A binder to this site on Streptomyces chorismate mutase faced a problem of mixed chemistry: the helices and neighbouring loops displayed hydrophobic side chains among acidic and basic ones, so covering the former meant accommodating the latter. The binder here was a nanobody. All structures and changes in binding came from computation, and none was measured.

Target sequence: MSPAPGPAAVRAVRGGITVAEDSPRQIADATRTLVGELLVRNGLERDAVISLIFTCSPDLTSDTPALALREDGWEVPALCAADTAWSGAPARTVRVLAHVTSCGPLAPVYLGDCAPTRPVQSPA

Starting nanobody: QLQLVESGGGLVQAGGSMRLSCAASGTGWIVEMGWHRQAPGKQRELVAKIKVDSIEYDDSVKGRFTISRDNTKNTVYLQMNSLKVEDTAVYYCAAAVVGVRIETYWGQGTQVTVSS

Predicted starting complex, target first:
């Protein structure tokens, strides 16, 4: 049975942000900006977020994105992994995959020169 | 608690210029800042909004007003040039803040009066 108009489903949404430099403050500020815009642009409240998986490009080594959100008192499950190092990967990039409860649709958020690139006839 | 404090308003002749400032102080997870205005007897309307990657202007102010942000101070500015009598309004600073809910915080407002 298709659900009647009822509770939202689990969905995923991606994003990324370019960090100005490899420092704990810049990583934390960028992480807060990325997650904040992800929530605002998709109309999501913090309680809708189930988990956050961050990745950092290899040139970001001074801190982890997940700690920035705990300083704001938000106890969302989160972890950070290293990105794959490959020749096309954007530099100084924090990426996120968020699992959320939402009625959808959700739009990805990319801030800076970090958006995935596709052929001109297909958006990322 | 986040507080927004506007400054820079006052009286100016038509054709003149004025710069508004809004400083955010206190604690808050601010993601967007901007300016709205409310003329007498009218609804509050967006003037300009600044996001990390984009700027939005109301059509009535494009080319005349410029919003900018000092990334180090949580301060946003509105440079208003070629002012017209119809720009007369109370100007409010606004911030979109992530808390338990996403909310808009407002300053107290600053009066801008454009005389002909």
């Amino acid at each position: 049975m298709s659900p009647a108009p009822g509770p939202a489903a689990v969905r995923a949404v991606r994003g990324g942000i370019t960090v100005a430099e490899d420092s704990p403050r810049q990583i934390a500020d960028a992480t807060r900006t990325l997650v904040g815009e992800l929530l605002v642009r998709n109309g999501l409240e913090r309680d809708a977020v189930i988990s956050l998986i961050f990745t950092c490009s290899p040139d970001l080594t001074s801190d982890t994105p997940a700690l920035a959100l705990r300083e704001d008192g938000w106890e969302v499950p989160a972890l950070c992994a290293a990105d794959t190092a490959w020749s096309g990967a954007p530099a100084r990039t924090v990426r996120v995959l968020a699992h959320v409860t939402s009625c959808g649709p959700l739009a990805p958020v990319y801030l800076g020169d970090c958006a995935p690139t596709r052929p001109v006839q297909s958006p990322a | 608690q986040l507080q927004l404090v506007e400054s820079g308003g006052g009286l100016v002749q038509a054709g003149g210029s004025m710069r508004l400032s809004c400083a955010a102080s206190g604690t808050g997870w601010i993601v967007e800042m901007g300016w709205h205005r409310q003329a007498p007897g009218k609804q509050r309307e967006l003037v300009a909004k600044i996001k990390v990657d984009s700027i939005e202007y109301d059509d009535s102010v494009k080319g005349r007003f410029t919003i900018s942000r000092d990334n180090t101070k949580n301060t946003v500015y509105l440079q208003m040039n070629s002012l017209k009598v119809e720009d007369t309004a109370v100007y409010y600073c606004a911030a979109a803040v992530v808390g338990v809910r996403i909310e808009t915080y407002w300053g107290q407002g600053t009066q801008v009066t454009v005389s002909s």

Residues were numbered sequentially along each chain, without an antibody numbering scheme.

The first trial made Val100Arg in CDR3, where the valine only grazed the target's Glu45, Arg46 and Asp47. Predicted affinity was about the same, and the starting design remained the current lead. The arginine stayed equally peripheral, while the nanobody's Ile102 lost a backbone hydrogen bond to target Glu45.

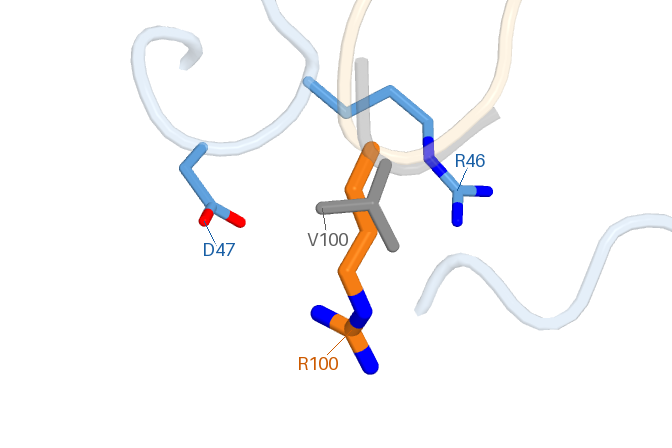
Val100Arg beside target Arg46 and Asp47, with the old side chain gray, the new one orange and target residues blue. Throughout, dashed lines are the polar contacts of just the one model drawn; a bond that most other predictions lack is treated as absent in the text.

Ala96Leu enlarged a CDR3 residue that had no steady contact with the target. The substitution was expected to enhance affinity and was carried forward. Leucine reached target Val40, probably burying hydrophobic surface that alanine could not. Nearby, the nanobody's Trp29 traded its hydrogen bond to the target's Arg32 backbone for one to Asp72.

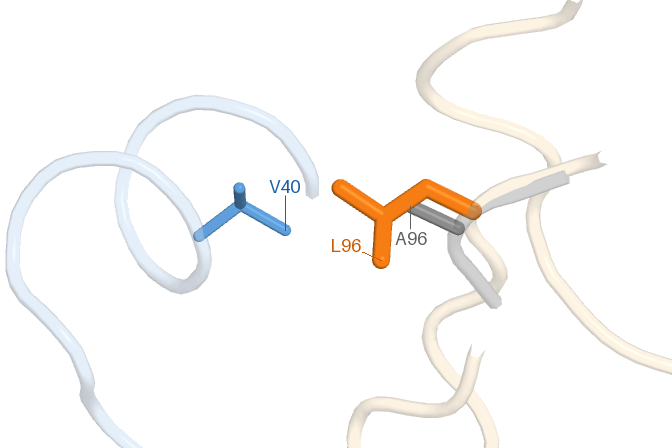
Ala96Leu with target Val40.

In Lys51Arg + Val100Arg, the CDR2 lysine had lain near the like charge of target Arg41, and the valine had brushed target Glu45 and Arg46. The pair scored above the current lead and replaced it. Arg51 formed a salt bridge with target Glu37, though still close to Arg41, and Arg100 formed one with target Asp47. The earlier neutral result for Val100Arg hinted that Arg51 mattered more, but the background had changed, so the credit remained uncertain.

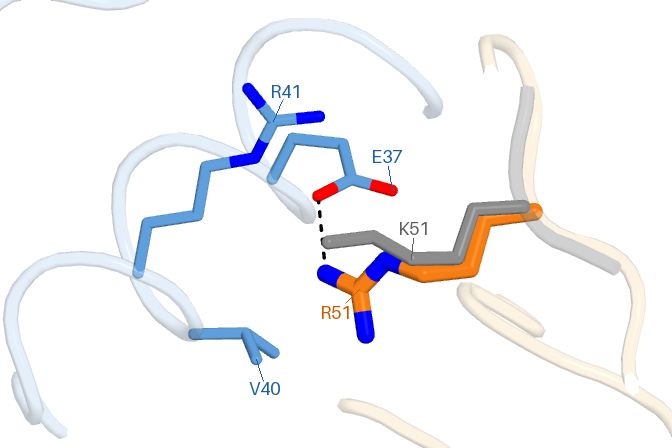
Lys51Arg with target Glu37, Val40 and Arg41.

Trp29Tyr + Arg51Phe altered that bridging arginine along with a CDR1 tryptophan, which lay against target Arg32, Val35, Leu69, Asp72 and Trp74 and hydrogen-bonded to Asp72. The variant was predicted to bind far more weakly. It could not be placed reliably on the target, leaving the two effects unresolved.

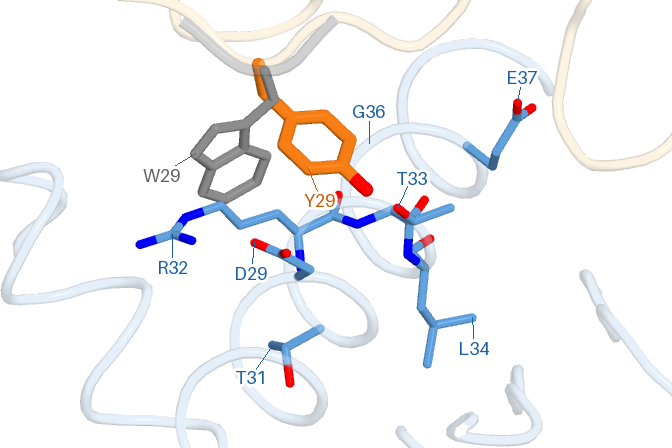
Trp29Tyr, with the variant laid onto the earlier pose, near target Asp29, Thr31, Arg32, Thr33, Leu34, Gly36 and Glu37.

Trp29Tyr was then made alone, at the same cluster of target residues. It was expected to reduce affinity sharply. Tyrosine kept the hydrogen bond and most of the packing but missed target Val35, and backbone hydrogen bonds from the nanobody's Thr72 and Gly99 to target Arg25 and Arg46 disappeared. The smaller ring apparently could not seat the binder as the indole had.

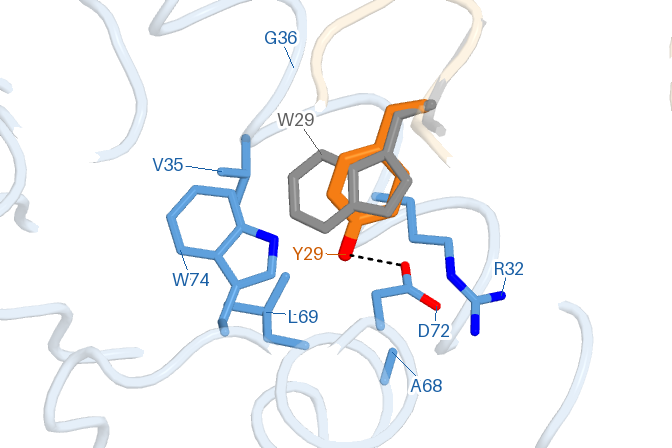
Trp29Tyr among target Arg32, Val35, Leu69, Asp72 and Trp74.

Trp29Gln put a flexible amide in place of that broadly packed indole. This scored far below the current lead. Glutamine touched only target Arg32 and made no bond to Asp72, suggesting that a hydrogen-bond donor was of little use without the large nonpolar face.

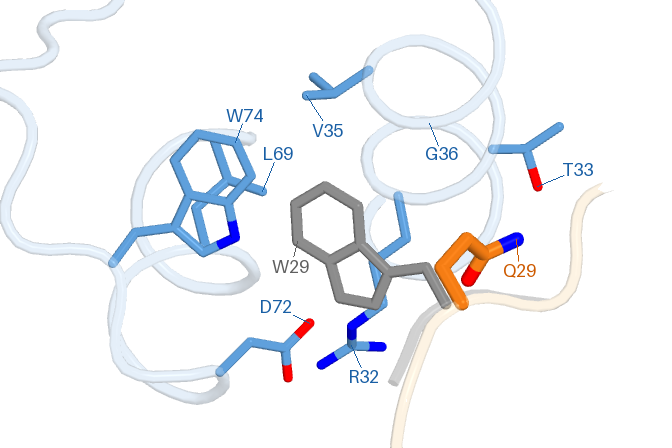
Trp29Gln with target Arg32, Val35, Leu69, Asp72 and Trp74.

In CDR3, Val98Leu lengthened a side chain that rested on target Gly36. The change was predicted to be very harmful. Leucine lay against target Leu39 and Arg46 instead, and although some contacts appeared elsewhere, the nanobody's Val31 and Thr72 lost theirs with target Glu37 and Arg25. The added length may have shifted the whole binder.

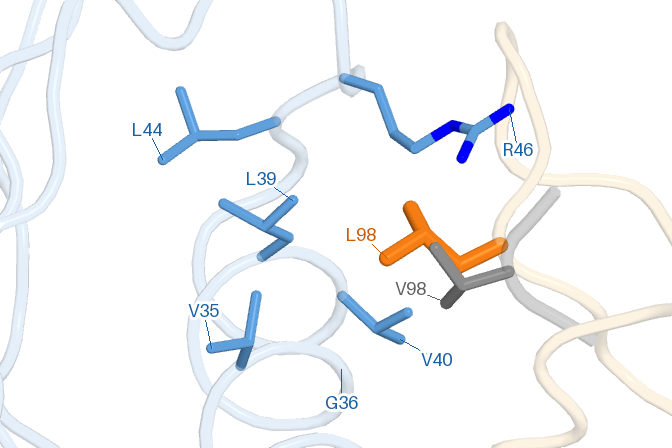
Val98Leu near target Gly36, Leu39, Val40 and Arg46.

Asp53Met replaced a CDR2 aspartate that formed a salt bridge with target Arg41 and touched Leu111. It was expected to hurt badly, and no dependable binding orientation emerged. Losing the countercharge to Arg41 was a plausible cause, particularly with the nanobody's own Arg51 so close.

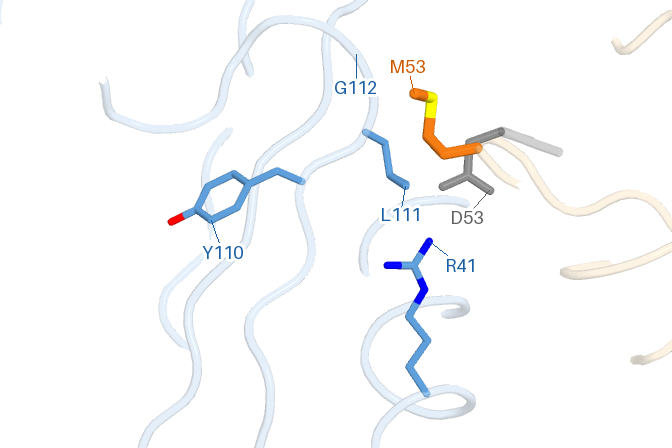
Asp53Met with target Arg41, Tyr110, Leu111 and Gly112.

Arg51Leu + Arg100Lys exchanged the two arginines paired with target Glu37 and Asp47. This variant was predicted to bind more weakly. Both new side chains made only glancing contacts, and the nanobody's Val31 came away from target Glu37 and Val40. The missing salt bridges probably contributed, although neither substitution could be blamed separately.

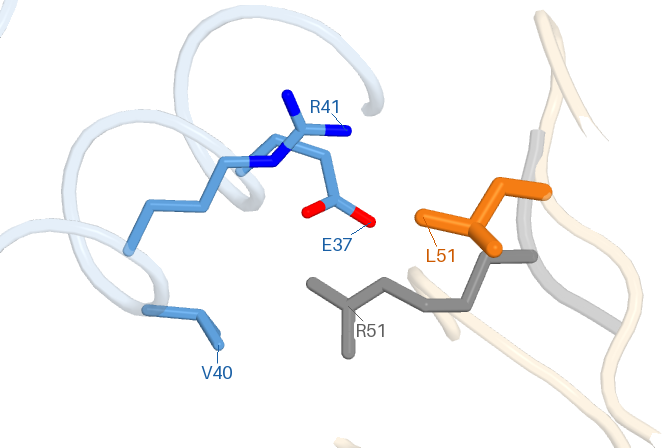
Arg51Leu beside target Glu37, Val40 and Arg41.

Trp29Glu introduced a carboxylate where the indole had covered hydrophobic residues and bonded to target Asp72. Predicted affinity fell steeply, and the model gave no trustworthy complex. An acid was presumably ill suited both to burial and to a neighbouring aspartate.

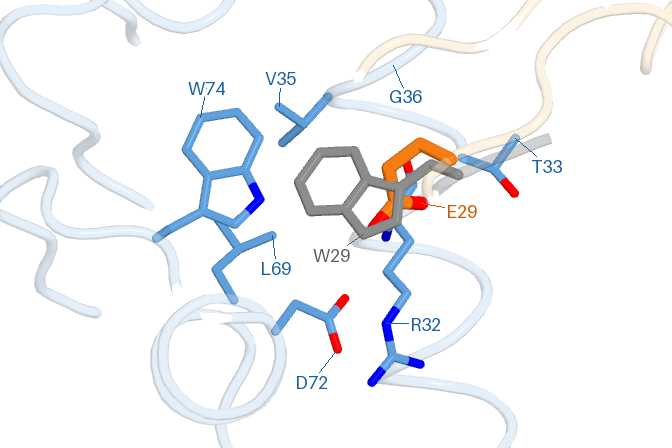
Trp29Glu among target Arg32, Val35, Leu69, Asp72 and Trp74.

Trp29Val + Val98Asn changed the same tryptophan together with the valine over target Gly36. The combination scored far below the current lead. With no reliable placement there were no contacts to interpret, though the earlier single substitutions suggested that losing the tryptophan could have sufficed.

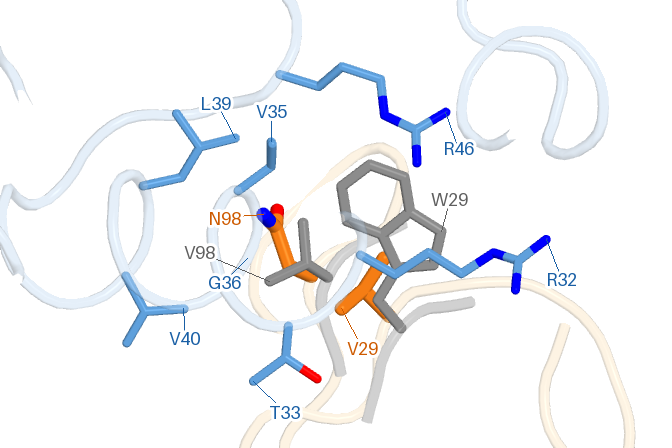
Trp29Val + Val98Asn with target Arg32, Val35, Gly36, Leu39, Val40 and Arg46.

Gly99Trp added a large side chain to a CDR3 residue whose backbone hydrogen-bonded to target Arg46. It was predicted to be helpful, and the variant became the current lead. The indole packed against target Asp72, and this added surface seemingly outweighed the loss of the backbone bond.

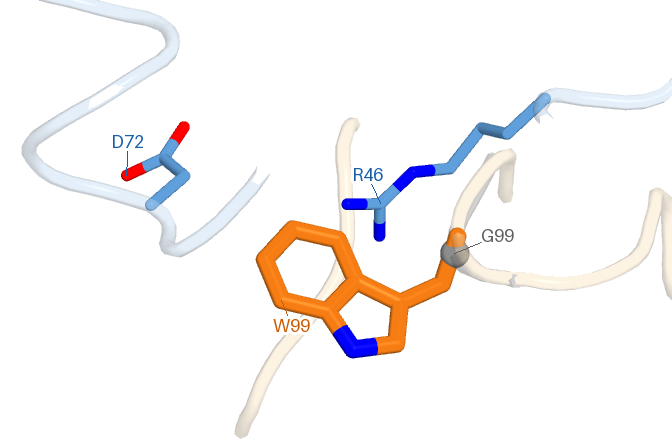
Gly99Trp with target Arg46 and Asp72.

Gly28Ala added a methyl group in CDR1, at a position with no persistent target contact. It was expected to reduce affinity greatly. Alanine merely skimmed target Arg32, and the contacts did not explain the loss. The loop may have needed a backbone conformation more accessible to glycine.

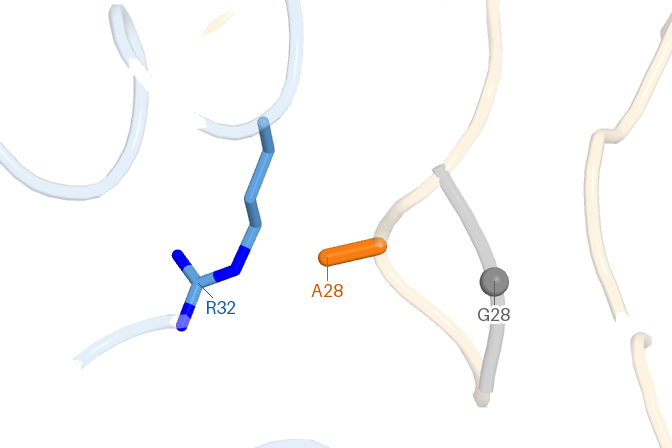
Gly28Ala near target Arg32, with the old binder laid onto the new pose.

In Leu96Trp + Ile102Lys, the leucine by then only brushed target Val40, whereas the isoleucine sat against it and made a backbone hydrogen bond to target Glu45. Much weaker binding was predicted, with no convincing arrangement of the complex. Crowding by tryptophan or a charge against Val40 could each have been responsible.

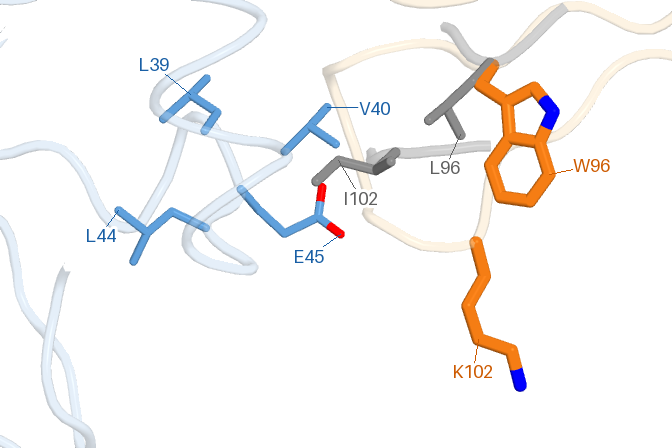
Leu96Trp + Ile102Lys, laid onto the earlier pose, with target Leu39, Val40, Leu44 and Glu45.

Val31Arg replaced a CDR1 valine lying across target Gly36, Glu37 and Val40. The substitution was expected to hurt severely. Yet arginine retained those contacts, reached target Thr33 and hydrogen-bonded to its backbone, so the contacts offered no explanation. One possibility was the cost of confining and desolvating a long, charged side chain.

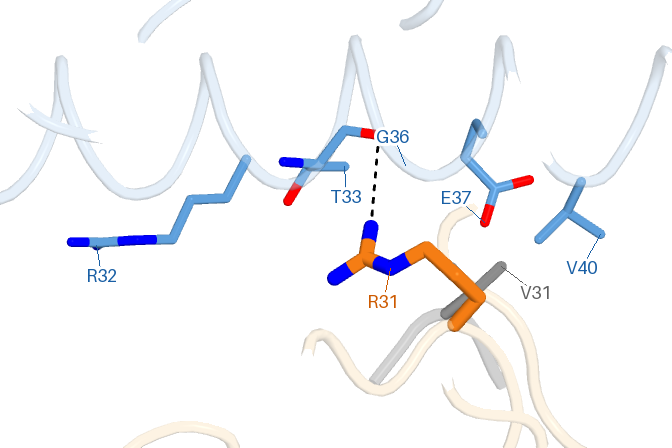
Val31Arg with target Arg32, Thr33, Gly36, Glu37 and Val40.

Arg101Val shortened a CDR3 residue that leaned on target Glu45. It scored below the current lead. Valine still touched Glu45, so the difference may have lain in losing a positive charge near that acid, even though no salt bridge had been modelled.

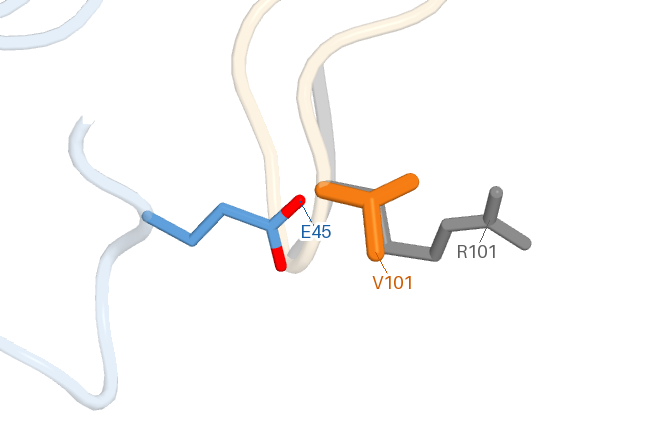
Arg101Val beside target Glu45.

The best design overall carried Lys51Arg + Ala96Leu + Gly99Trp + Val100Arg. It was predicted to bind far more tightly than the start, with moderate confidence in the modelled interface.

Final nanobody: QLQLVESGGGLVQAGGSMRLSCAASGTGWIVEMGWHRQAPGKQRELVAKIRVDSIEYDDSVKGRFTISRDNTKNTVYLQMNSLKVEDTAVYYCAALVVWRRIETYWGQGTQVTVSS

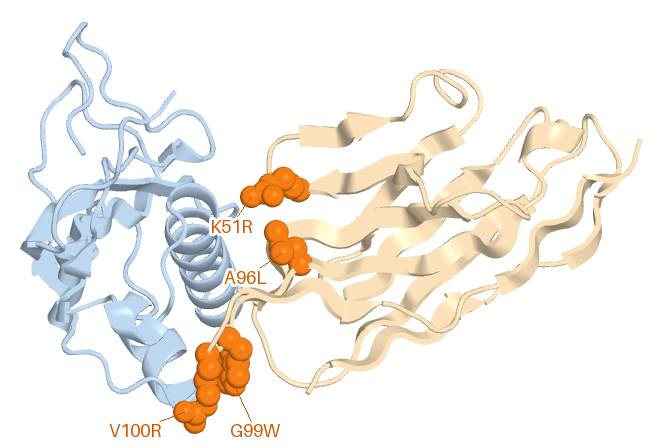
The final complex, with the target pale blue, the binder pale orange and side chains that differ from the start as orange spheres.

Taken together, the predictions favored a binder anchored by Trp29, whose indole covered target Arg32, Val35, Leu69 and Trp74 while hydrogen-bonding to Asp72. Around it they favored compact hydrophobic residues on the nanobody: Val31 and Val98 over target Gly36, Ile102 on target Val40, and Val52 against target Thr33, Glu37 and Leu111, although that valine was never varied. Extra bulk was welcome as Leu96 and Trp99, the latter extending the interface over target Asp72.

The preferred charges complemented the site, with the nanobody's Arg51 facing target Glu37, Asp53 facing target Arg41, and Arg101 beside target Glu45. The case for Arg100 was less secure, since its salt bridge did not persist in the final model. The predictions argued against smaller residues at nanobody position 29, longer ones at 31 or 98, a side chain at Gly28, and removing the charge at 53 or 101. Hydrophobic residues at 51, tryptophan at 96 and lysine at 102 also looked unfavorable, but were seen only in paired substitutions.